A minibinder against a Mucilaginibacter DNA methyltransferase: what each mutation did at the interface

The target is a DNA methyltransferase from the bacterium Mucilaginibacter, an enzyme of the class that adds methyl groups to DNA; the chain used here may be only one domain of it. The binder is a minibinder of 72 residues.

Target sequence: MKYELFLICPPWKQYRAYKRSNKIMTDSIPPSTWRALRAFNFIETCLAELAFQEHVVLVWVTEKFTEECREYIGRLGYQYDTYLIWKRPKWKRGSTTEVFEYLMVFQKDGYKVPAIDFPDPLESPFTGMVKCKGQKPEDAYVLIEALYPTRAKVQIFGNCQRPGWDVFQRNDT

Starting binder sequence: GKRRIELEPAAFEELSKQPPETVERVLFRFVRNGNLPESDLERILRILASRYGGDPERMRRVRERVAELLRQ

Predicted starting complex, target first:
């Protein structure tokens, strides 16, 4: 099956271990580094082997890793287009703070993407709560489905079973 | 520069399947982004009117919110 839209949830906390793996010159690679290698190599294999010629890549990324995301996906041959924001509360040590997650949009030349100019992405964040850890807001899925209603869609490391989407879940423990 | 939002005809079928409150939020995002064609705006409003057929006050509030966003 070839896909025209990829919604990817990379394990960004492991990205720096993945980058450091190029410096390991032995067979003794730590388990966490192995998990990072498998995860990011799987993303790359999916994009190389499962993408239709014209496709779009959407990546969930936490605020801390937005620059790494742009560099990583850019090195795979994609052009950064725009982003959307998810503003959510986070409970930590008896208090609530707000955190931002970004849905970053990347595309290749020649694939039509409906143009969306936001006056300020911070003025139109997604704010919906999720039922389970790792899920993404319903409004984001509905927006994607409205913008790309007929494209073959896949989630890489997604946690949402949803009509019209294939899902490759993370197989780690 | 702002770009025109271009919704494919199938987008309206997908929106008609969603909870109407979710459709409201997506509509307000499109309107806030600017350049949604008036015909697409009216079509989404008709989807909402169909869903809120027993609640004309809710539909009045949606239209008021859209008008407010267009003035921004």

The binder sat against one target helix, roughly Asp139 to Leu147, and the loops beside it. Three residues of that helix, Val142, Leu143 and Ala146, offered a nonpolar surface, while Asp139 and Glu145 added negative charge. Nearby loops contributed Asp117, Ser124, Phe126, Pro149, Thr150 and Arg151. The binder met this surface mainly with its first two helices. Arg25 paired with the target's Asp139, Glu8 with the target's Arg151, and Ala11, Leu15, Val26 and Phe30 lay against the nonpolar stretch.

All structures and outcomes here were computed; nothing was measured, so each change in binding is a prediction. Each candidate was compared with the parent sequence, meaning the best binder so far.

1. The first candidate carried V26F. Val26, in the binder's second helix, packed against the target's Val142. Set against the parent sequence, the V26F variant was predicted to bind less well, and the parent was kept. The model gave no trustworthy placement for the new side chain, so there were no new contacts to read. Phenylalanine is much bulkier than valine, and the space facing Val142 may have been too small for it.

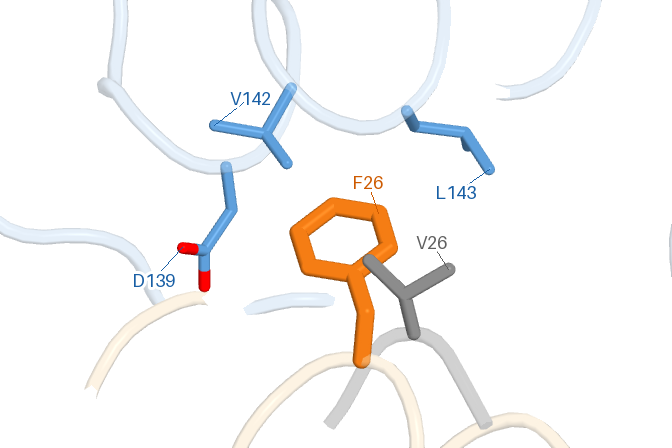
Close-up of V26F with the target's Asp139, Val142 and Leu143; the old side chain is gray, the new one orange and the target's residues blue. Only one of the repeated predictions is pictured each time, with dashes for its possible hydrogen bonds; a bond that most other predictions lack is treated as absent in the text.

2. The next candidate carried T22Y. Thr22, near the start of the binder's second helix, also touched the target's Val142. With T22Y, the binder may well bind the target less avidly, according to the prediction, so the parent sequence stayed in place. The interface was again not modelled with confidence. Tyrosine's extra bulk is one possible reason, though no reliable contacts were available to test it.

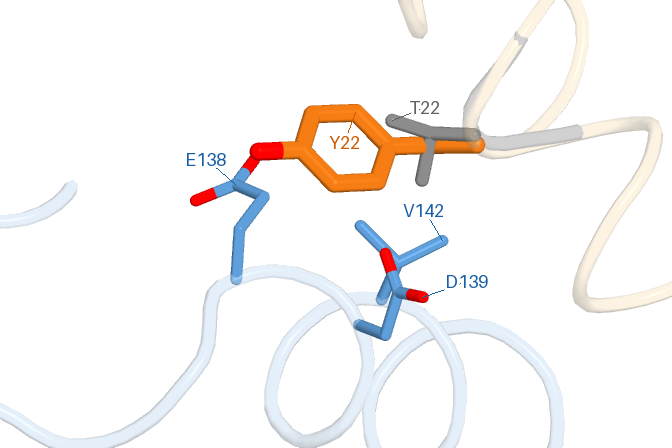
Close-up of T22Y, laid onto the earlier design's pose, with the target's Glu138, Asp139 and Val142.

3. This candidate carried A11P. Ala11, in the binder's first helix, rested on the target's Ala146, one small side chain against another. If A11P is introduced into the binder, binding is predicted to weaken; the mutation was not kept. No dependable set of contacts came out of the model. Proline is larger and more rigid than alanine, which may have disturbed this close packing.

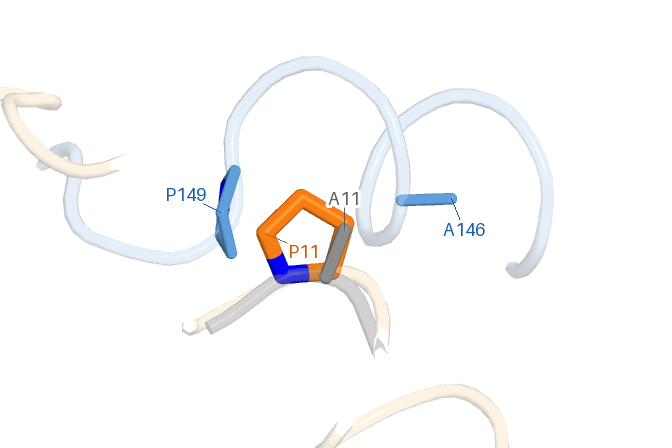
Close-up of A11P, laid onto the earlier design's pose, with the target's Ala146 and Pro149.

4. This candidate carried R29F. Arg29, in the middle of the binder's second helix, used its side chain to hydrogen-bond to the backbone of the target's Ser124, and it lay against Ser124, Phe126 and Leu143. When R29F was put into the binder, predicted affinity rose by a large margin, and the variant became the new parent sequence. Phe29 gave up the hydrogen bond and packed against the target's Leu84, Phe118, Phe126 and Leu143. Elsewhere, the binder's Glu14 now reached Pro149, Thr22 reached Asp139 and Val26 reached Leu143, while Arg25 kept its salt bridge to Asp139 but lost its packing there. The likely reason is that a nonpolar aromatic ring suits these largely nonpolar neighbors better than a charged side chain does.

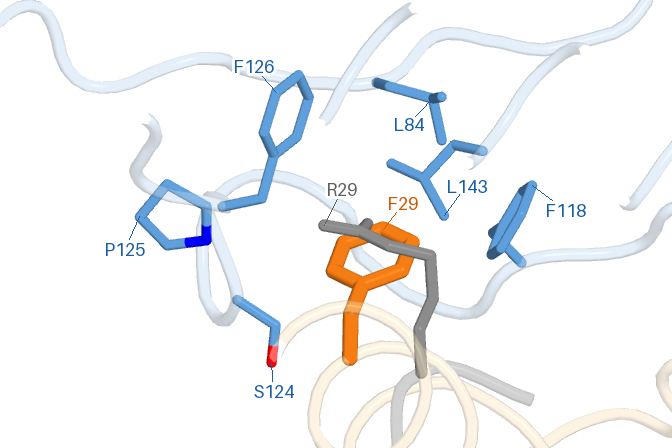
Close-up of R29F with the target's Leu84, Phe118, Ser124, Pro125, Phe126 and Leu143.

5. V26F was then tried in the new parent sequence, where the binder's Val26 touched both Val142 and Leu143 of the target. With V26F in place, the binder plausibly bound the target much worse, as far as the prediction goes, and the parent was retained. The model could not settle on an interface. As in the original background, the larger ring may simply have been too big for the position.

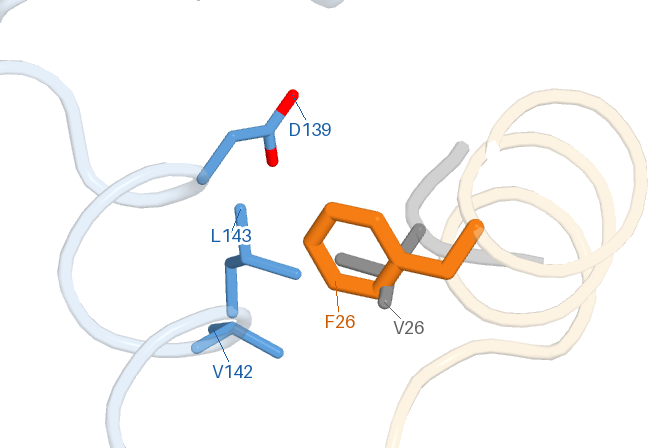
Close-up of V26F in the newer parent sequence, with the target's Asp139, Val142 and Leu143.

6. This candidate carried N33D. Asn33, toward the end of the binder's second helix, packed against the target's Pro119 and hydrogen-bonded to Ser124. Set against the parent sequence, the N33D variant was predicted to be inferior, and it was dropped. Asp33 still lay against Ser124, but neither the hydrogen bond nor the contact with Pro119 remained in the model. The swap puts a negative charge where there had been a neutral polar group, and that may have suited the site less well.

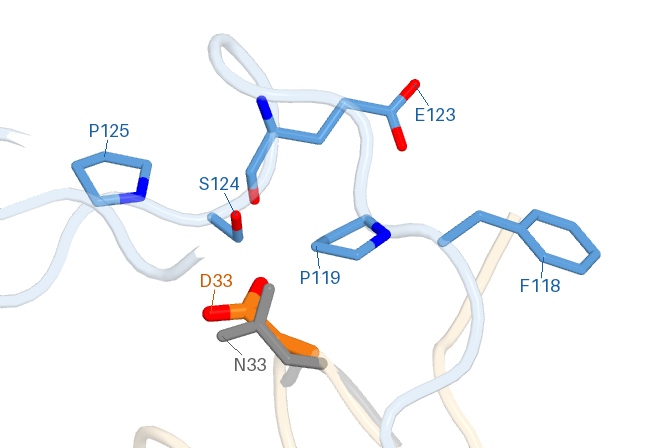
Close-up of N33D with the target's Phe118, Pro119, Glu123, Ser124 and Pro125.

7. This candidate carried R25I. Arg25, in the binder's second helix, formed a salt bridge with the target's Asp139. With R25I, the binder may well bind the target far less avidly, by prediction, and the parent sequence stood. No confident interface was available for the variant. Isoleucine has no charge, so it cannot pair with Asp139, and losing that partnership is a plausible cause.

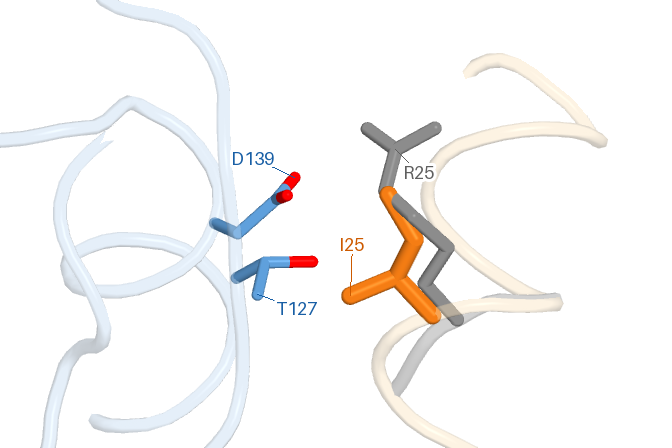
Close-up of R25I with the target's Thr127 and Asp139.

8. This candidate carried E8F. Glu8, in the loop before the binder's first helix, packed on the target's Pro149, hydrogen-bonded to Thr150 and formed a salt bridge with Arg151. If E8F is introduced into the binder, the prediction is that binding will weaken greatly; the mutation was not carried forward. The model offered no reliable view of what Phe8 touched. Phenylalanine could in principle pack on a proline, but it cannot replace the charge that faced Arg151, which probably counted against it.

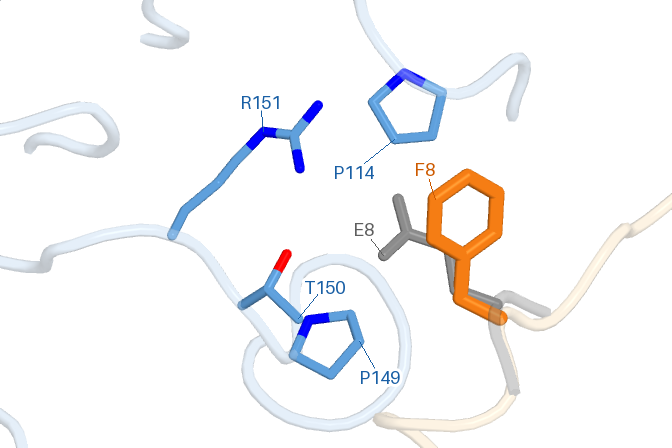
Close-up of E8F, laid onto the earlier design's pose, with the target's Pro114, Pro149, Thr150 and Arg151.

9. This candidate carried A10Y. Ala10, at the start of the binder's first helix, packed on the target's Pro149. When A10Y was put into the binder, predicted affinity fell, and the parent sequence was kept. Tyr10 held on to Pro149 and added Thr150. Elsewhere, the binder's Arg25 gained contact with Pro125, and Phe29 with Ile116 and Leu122. The contacts do not explain this result, since the model showed gains and no losses.

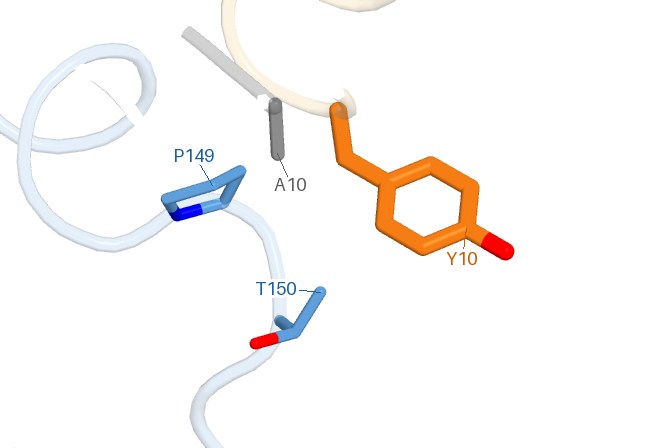
Close-up of A10Y with the target's Pro149 and Thr150.

10. This candidate carried F30L. Phe30, in the binder's second helix, lay across the target's Leu143, Ala146 and Leu147. With F30L in place, the binder plausibly bound the target worse, on the computed evidence, and the mutation was set aside. Leu30 kept only the contact with Leu143. Leucine is nonpolar too, but it is smaller than phenylalanine and probably covered less of this surface.

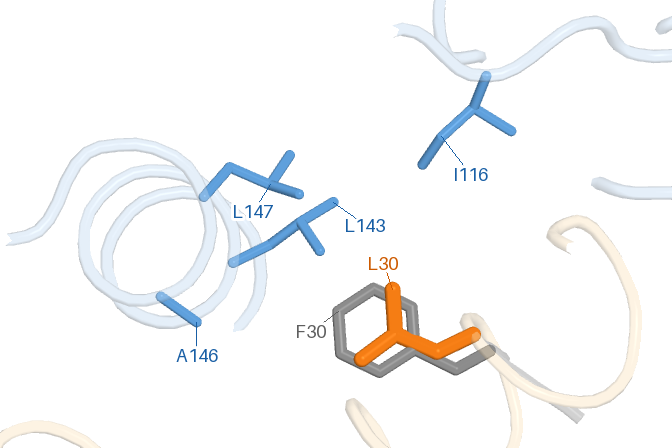
Close-up of F30L with the target's Ile116, Leu143, Ala146 and Leu147.

11. This candidate carried A11I, at the position in the binder's first helix where Ala11 met the target's Ala146. Set against the parent sequence, the A11I variant was predicted to be far inferior, so the parent remained. Its interface was not modelled with any certainty. Isoleucine is nonpolar like alanine but considerably larger, which suggests that room was short here.

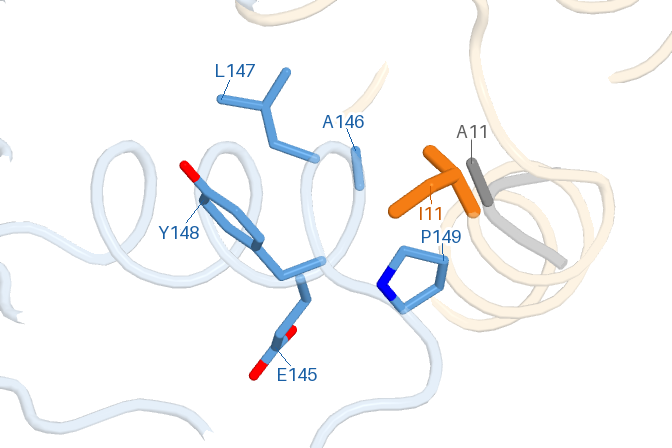
Close-up of A11I, laid onto the earlier design's pose, with the target's Glu145, Ala146, Leu147, Tyr148 and Pro149.

12. This candidate carried F29Q. In the parent sequence, the binder's Phe29 packed against the target's Leu84, Phe118, Phe126 and Leu143. With F29Q, the binder may well bind the target much less avidly, according to the prediction, and Phe29 was kept. Gln29 made no more than slight contact with the target's Pro125. The binder's Asn33 exchanged Pro119 for Phe118, and Gln18 lost a hydrogen bond to Arg162. Glutamine is polar and has no ring, so it was probably a poor match for these nonpolar neighbors.

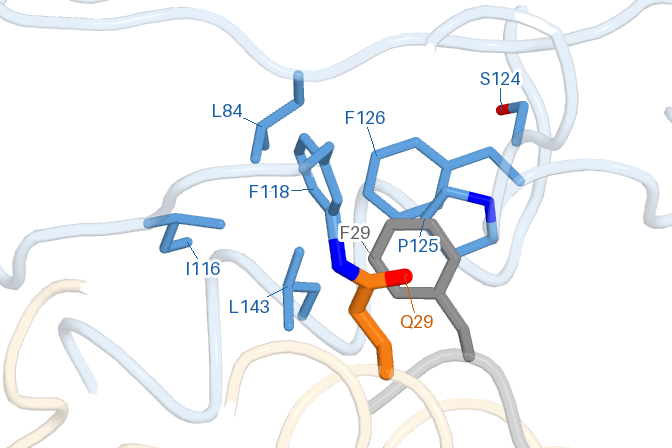
Close-up of F29Q with the target's Leu84, Ile116, Phe118, Ser124, Pro125, Phe126 and Leu143.

13. This candidate carried A11D, again replacing the alanine that rested on the target's Ala146. If A11D is introduced into the binder, binding is predicted to weaken greatly, and the parent sequence was retained. The binder was modelled in a different pose, with Asp11 packed against the target's Lys87 and joined to it by a salt bridge. That pairing makes sense for opposite charges, but it belonged to another arrangement. A charged side chain was probably a poor substitute for alanine beside Ala146.

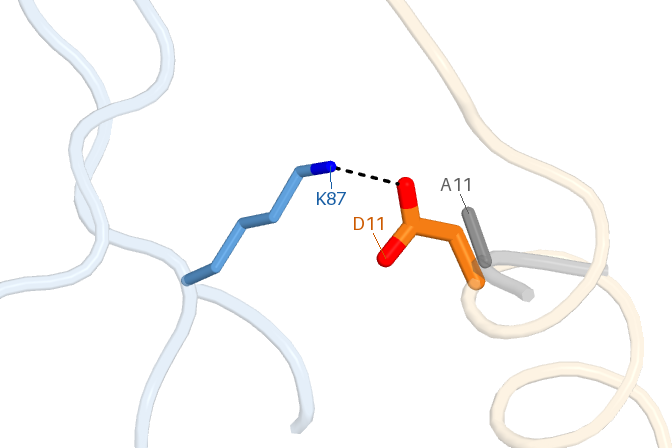
Close-up of A11D, with the old binder laid onto the new pose, showing the target's Lys87.

14. This candidate carried T22N. The binder's Thr22 now touched both Asp139 and Val142 of the target. When T22N was put into the binder, predicted affinity fell sharply, and the mutation was not adopted. No confident contacts were available. Asparagine is close to threonine in size, so bulk is an unlikely cause here; it is more polar and lacks threonine's methyl group, which may have mattered beside Val142.

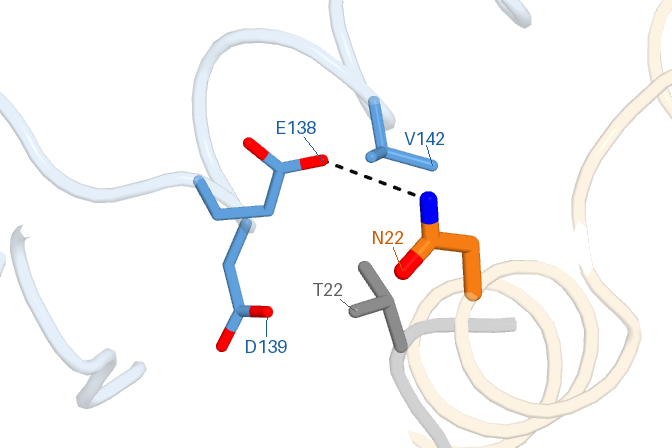
Close-up of T22N with the target's Glu138, Asp139 and Val142.

15. This candidate carried T22R, at the same threonine beside the target's Asp139 and Val142. With T22R in place, the binder plausibly bound the target worse, again by prediction, and the parent sequence stayed. Arg22 packed on Glu138 and Val142 and formed a salt bridge with Asp139, while the binder's Gln18 lost its hydrogen bond to Arg162. The binder's Arg25 already paired with Asp139 in the parent sequence, so a second positive charge may have added little.

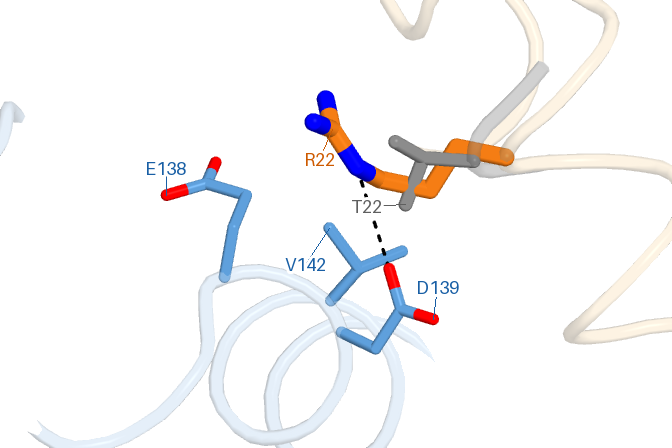
Close-up of T22R with the target's Glu138, Asp139 and Val142.

16. This candidate carried E14V. Glu14, in the binder's first helix, packed on the target's Pro149 but sat close to Glu145, which has the same negative charge. Set against the parent sequence, the E14V variant was predicted to be superior, and it became the new parent. Val14 packed on both Glu145 and Pro149, and the binder's Asn33 gained contact with Phe118. Removing the repulsion between like charges is the likely reason, with a nonpolar side chain still able to pack on the proline.

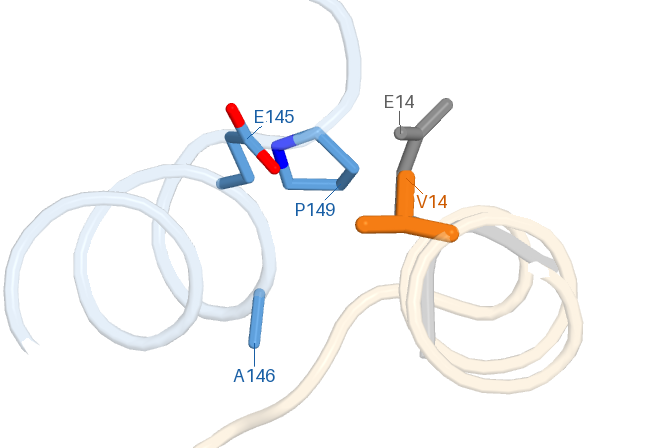
Close-up of E14V with the target's Glu145, Ala146 and Pro149.

17. This candidate carried F28L. Phe28, in the binder's second helix, had no steady contact with the target. With F28L, the binder may well bind the target just as before, according to the prediction, and the parent sequence was left unchanged. Leu28 made no steady contact either, which fits a position that takes little direct part in the interface.

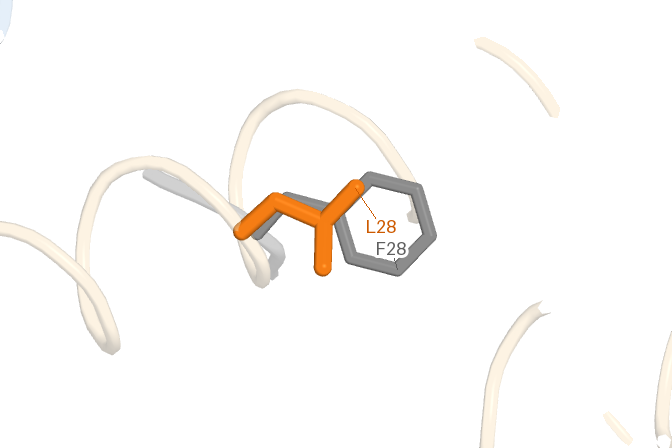
Close-up of F28L, where no target residue is close enough to be drawn.

The overall best was therefore the parent sequence carrying R29F and E14V, predicted to bind far better than the starting binder.

Final binder sequence: GKRRIELEPAAFEVLSKQPPETVERVLFFFVRNGNLPESDLERILRILASRYGGDPERMRRVRERVAELLRQ

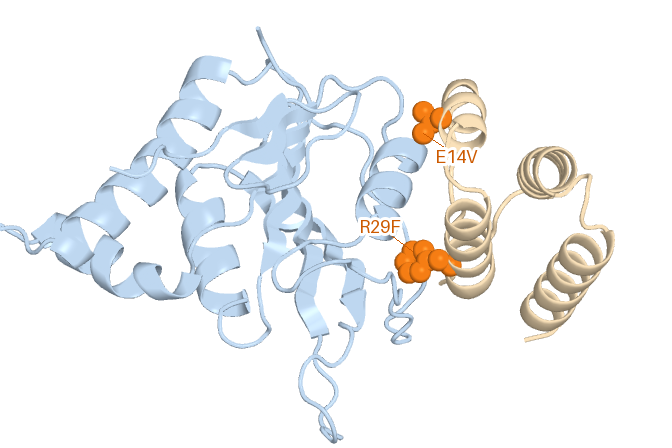
The whole final complex, with the target in pale blue, the binder in pale orange and the side chains that differ from the start as orange spheres.

What this target wants from a binder, as far as the predictions go, is a nonpolar face bordered by well-placed polar and charged groups. Position 29 of the binder carried the most weight among the gains. The predictions favored phenylalanine there, against the target's Leu84, Phe118, Phe126 and Leu143, over both arginine and glutamine. Position 30 also favored phenylalanine, with leucine predicted to be weaker.

Where the binder's first helix meets the target's Ala146, the predictions favored a small, uncharged residue: alanine at position 11 was preferred to proline, isoleucine and aspartate. Alanine at position 10 was preferred to tyrosine, though the contacts did not show why. Valine at position 26 was preferred to phenylalanine in both backgrounds tested. Threonine at position 22 was preferred to tyrosine, asparagine and arginine, and no single property accounts for all three.

Charge needs matching to its surroundings. The predictions favored keeping Arg25 opposite the target's Asp139 and Glu8 near Thr150 and Arg151, although each was tested with only one replacement. Beside the target's Glu145, they favored valine over glutamate at position 14. Near Ser124, they favored the neutral asparagine at position 33 over aspartate.

The things to avoid are thus extra bulk at positions 11 and 26, polar replacements for Phe29, and negative charge close to Glu145. Position 28 appears more tolerant, at least of leucine. Whether any of these binders really binds the enzyme remains unknown.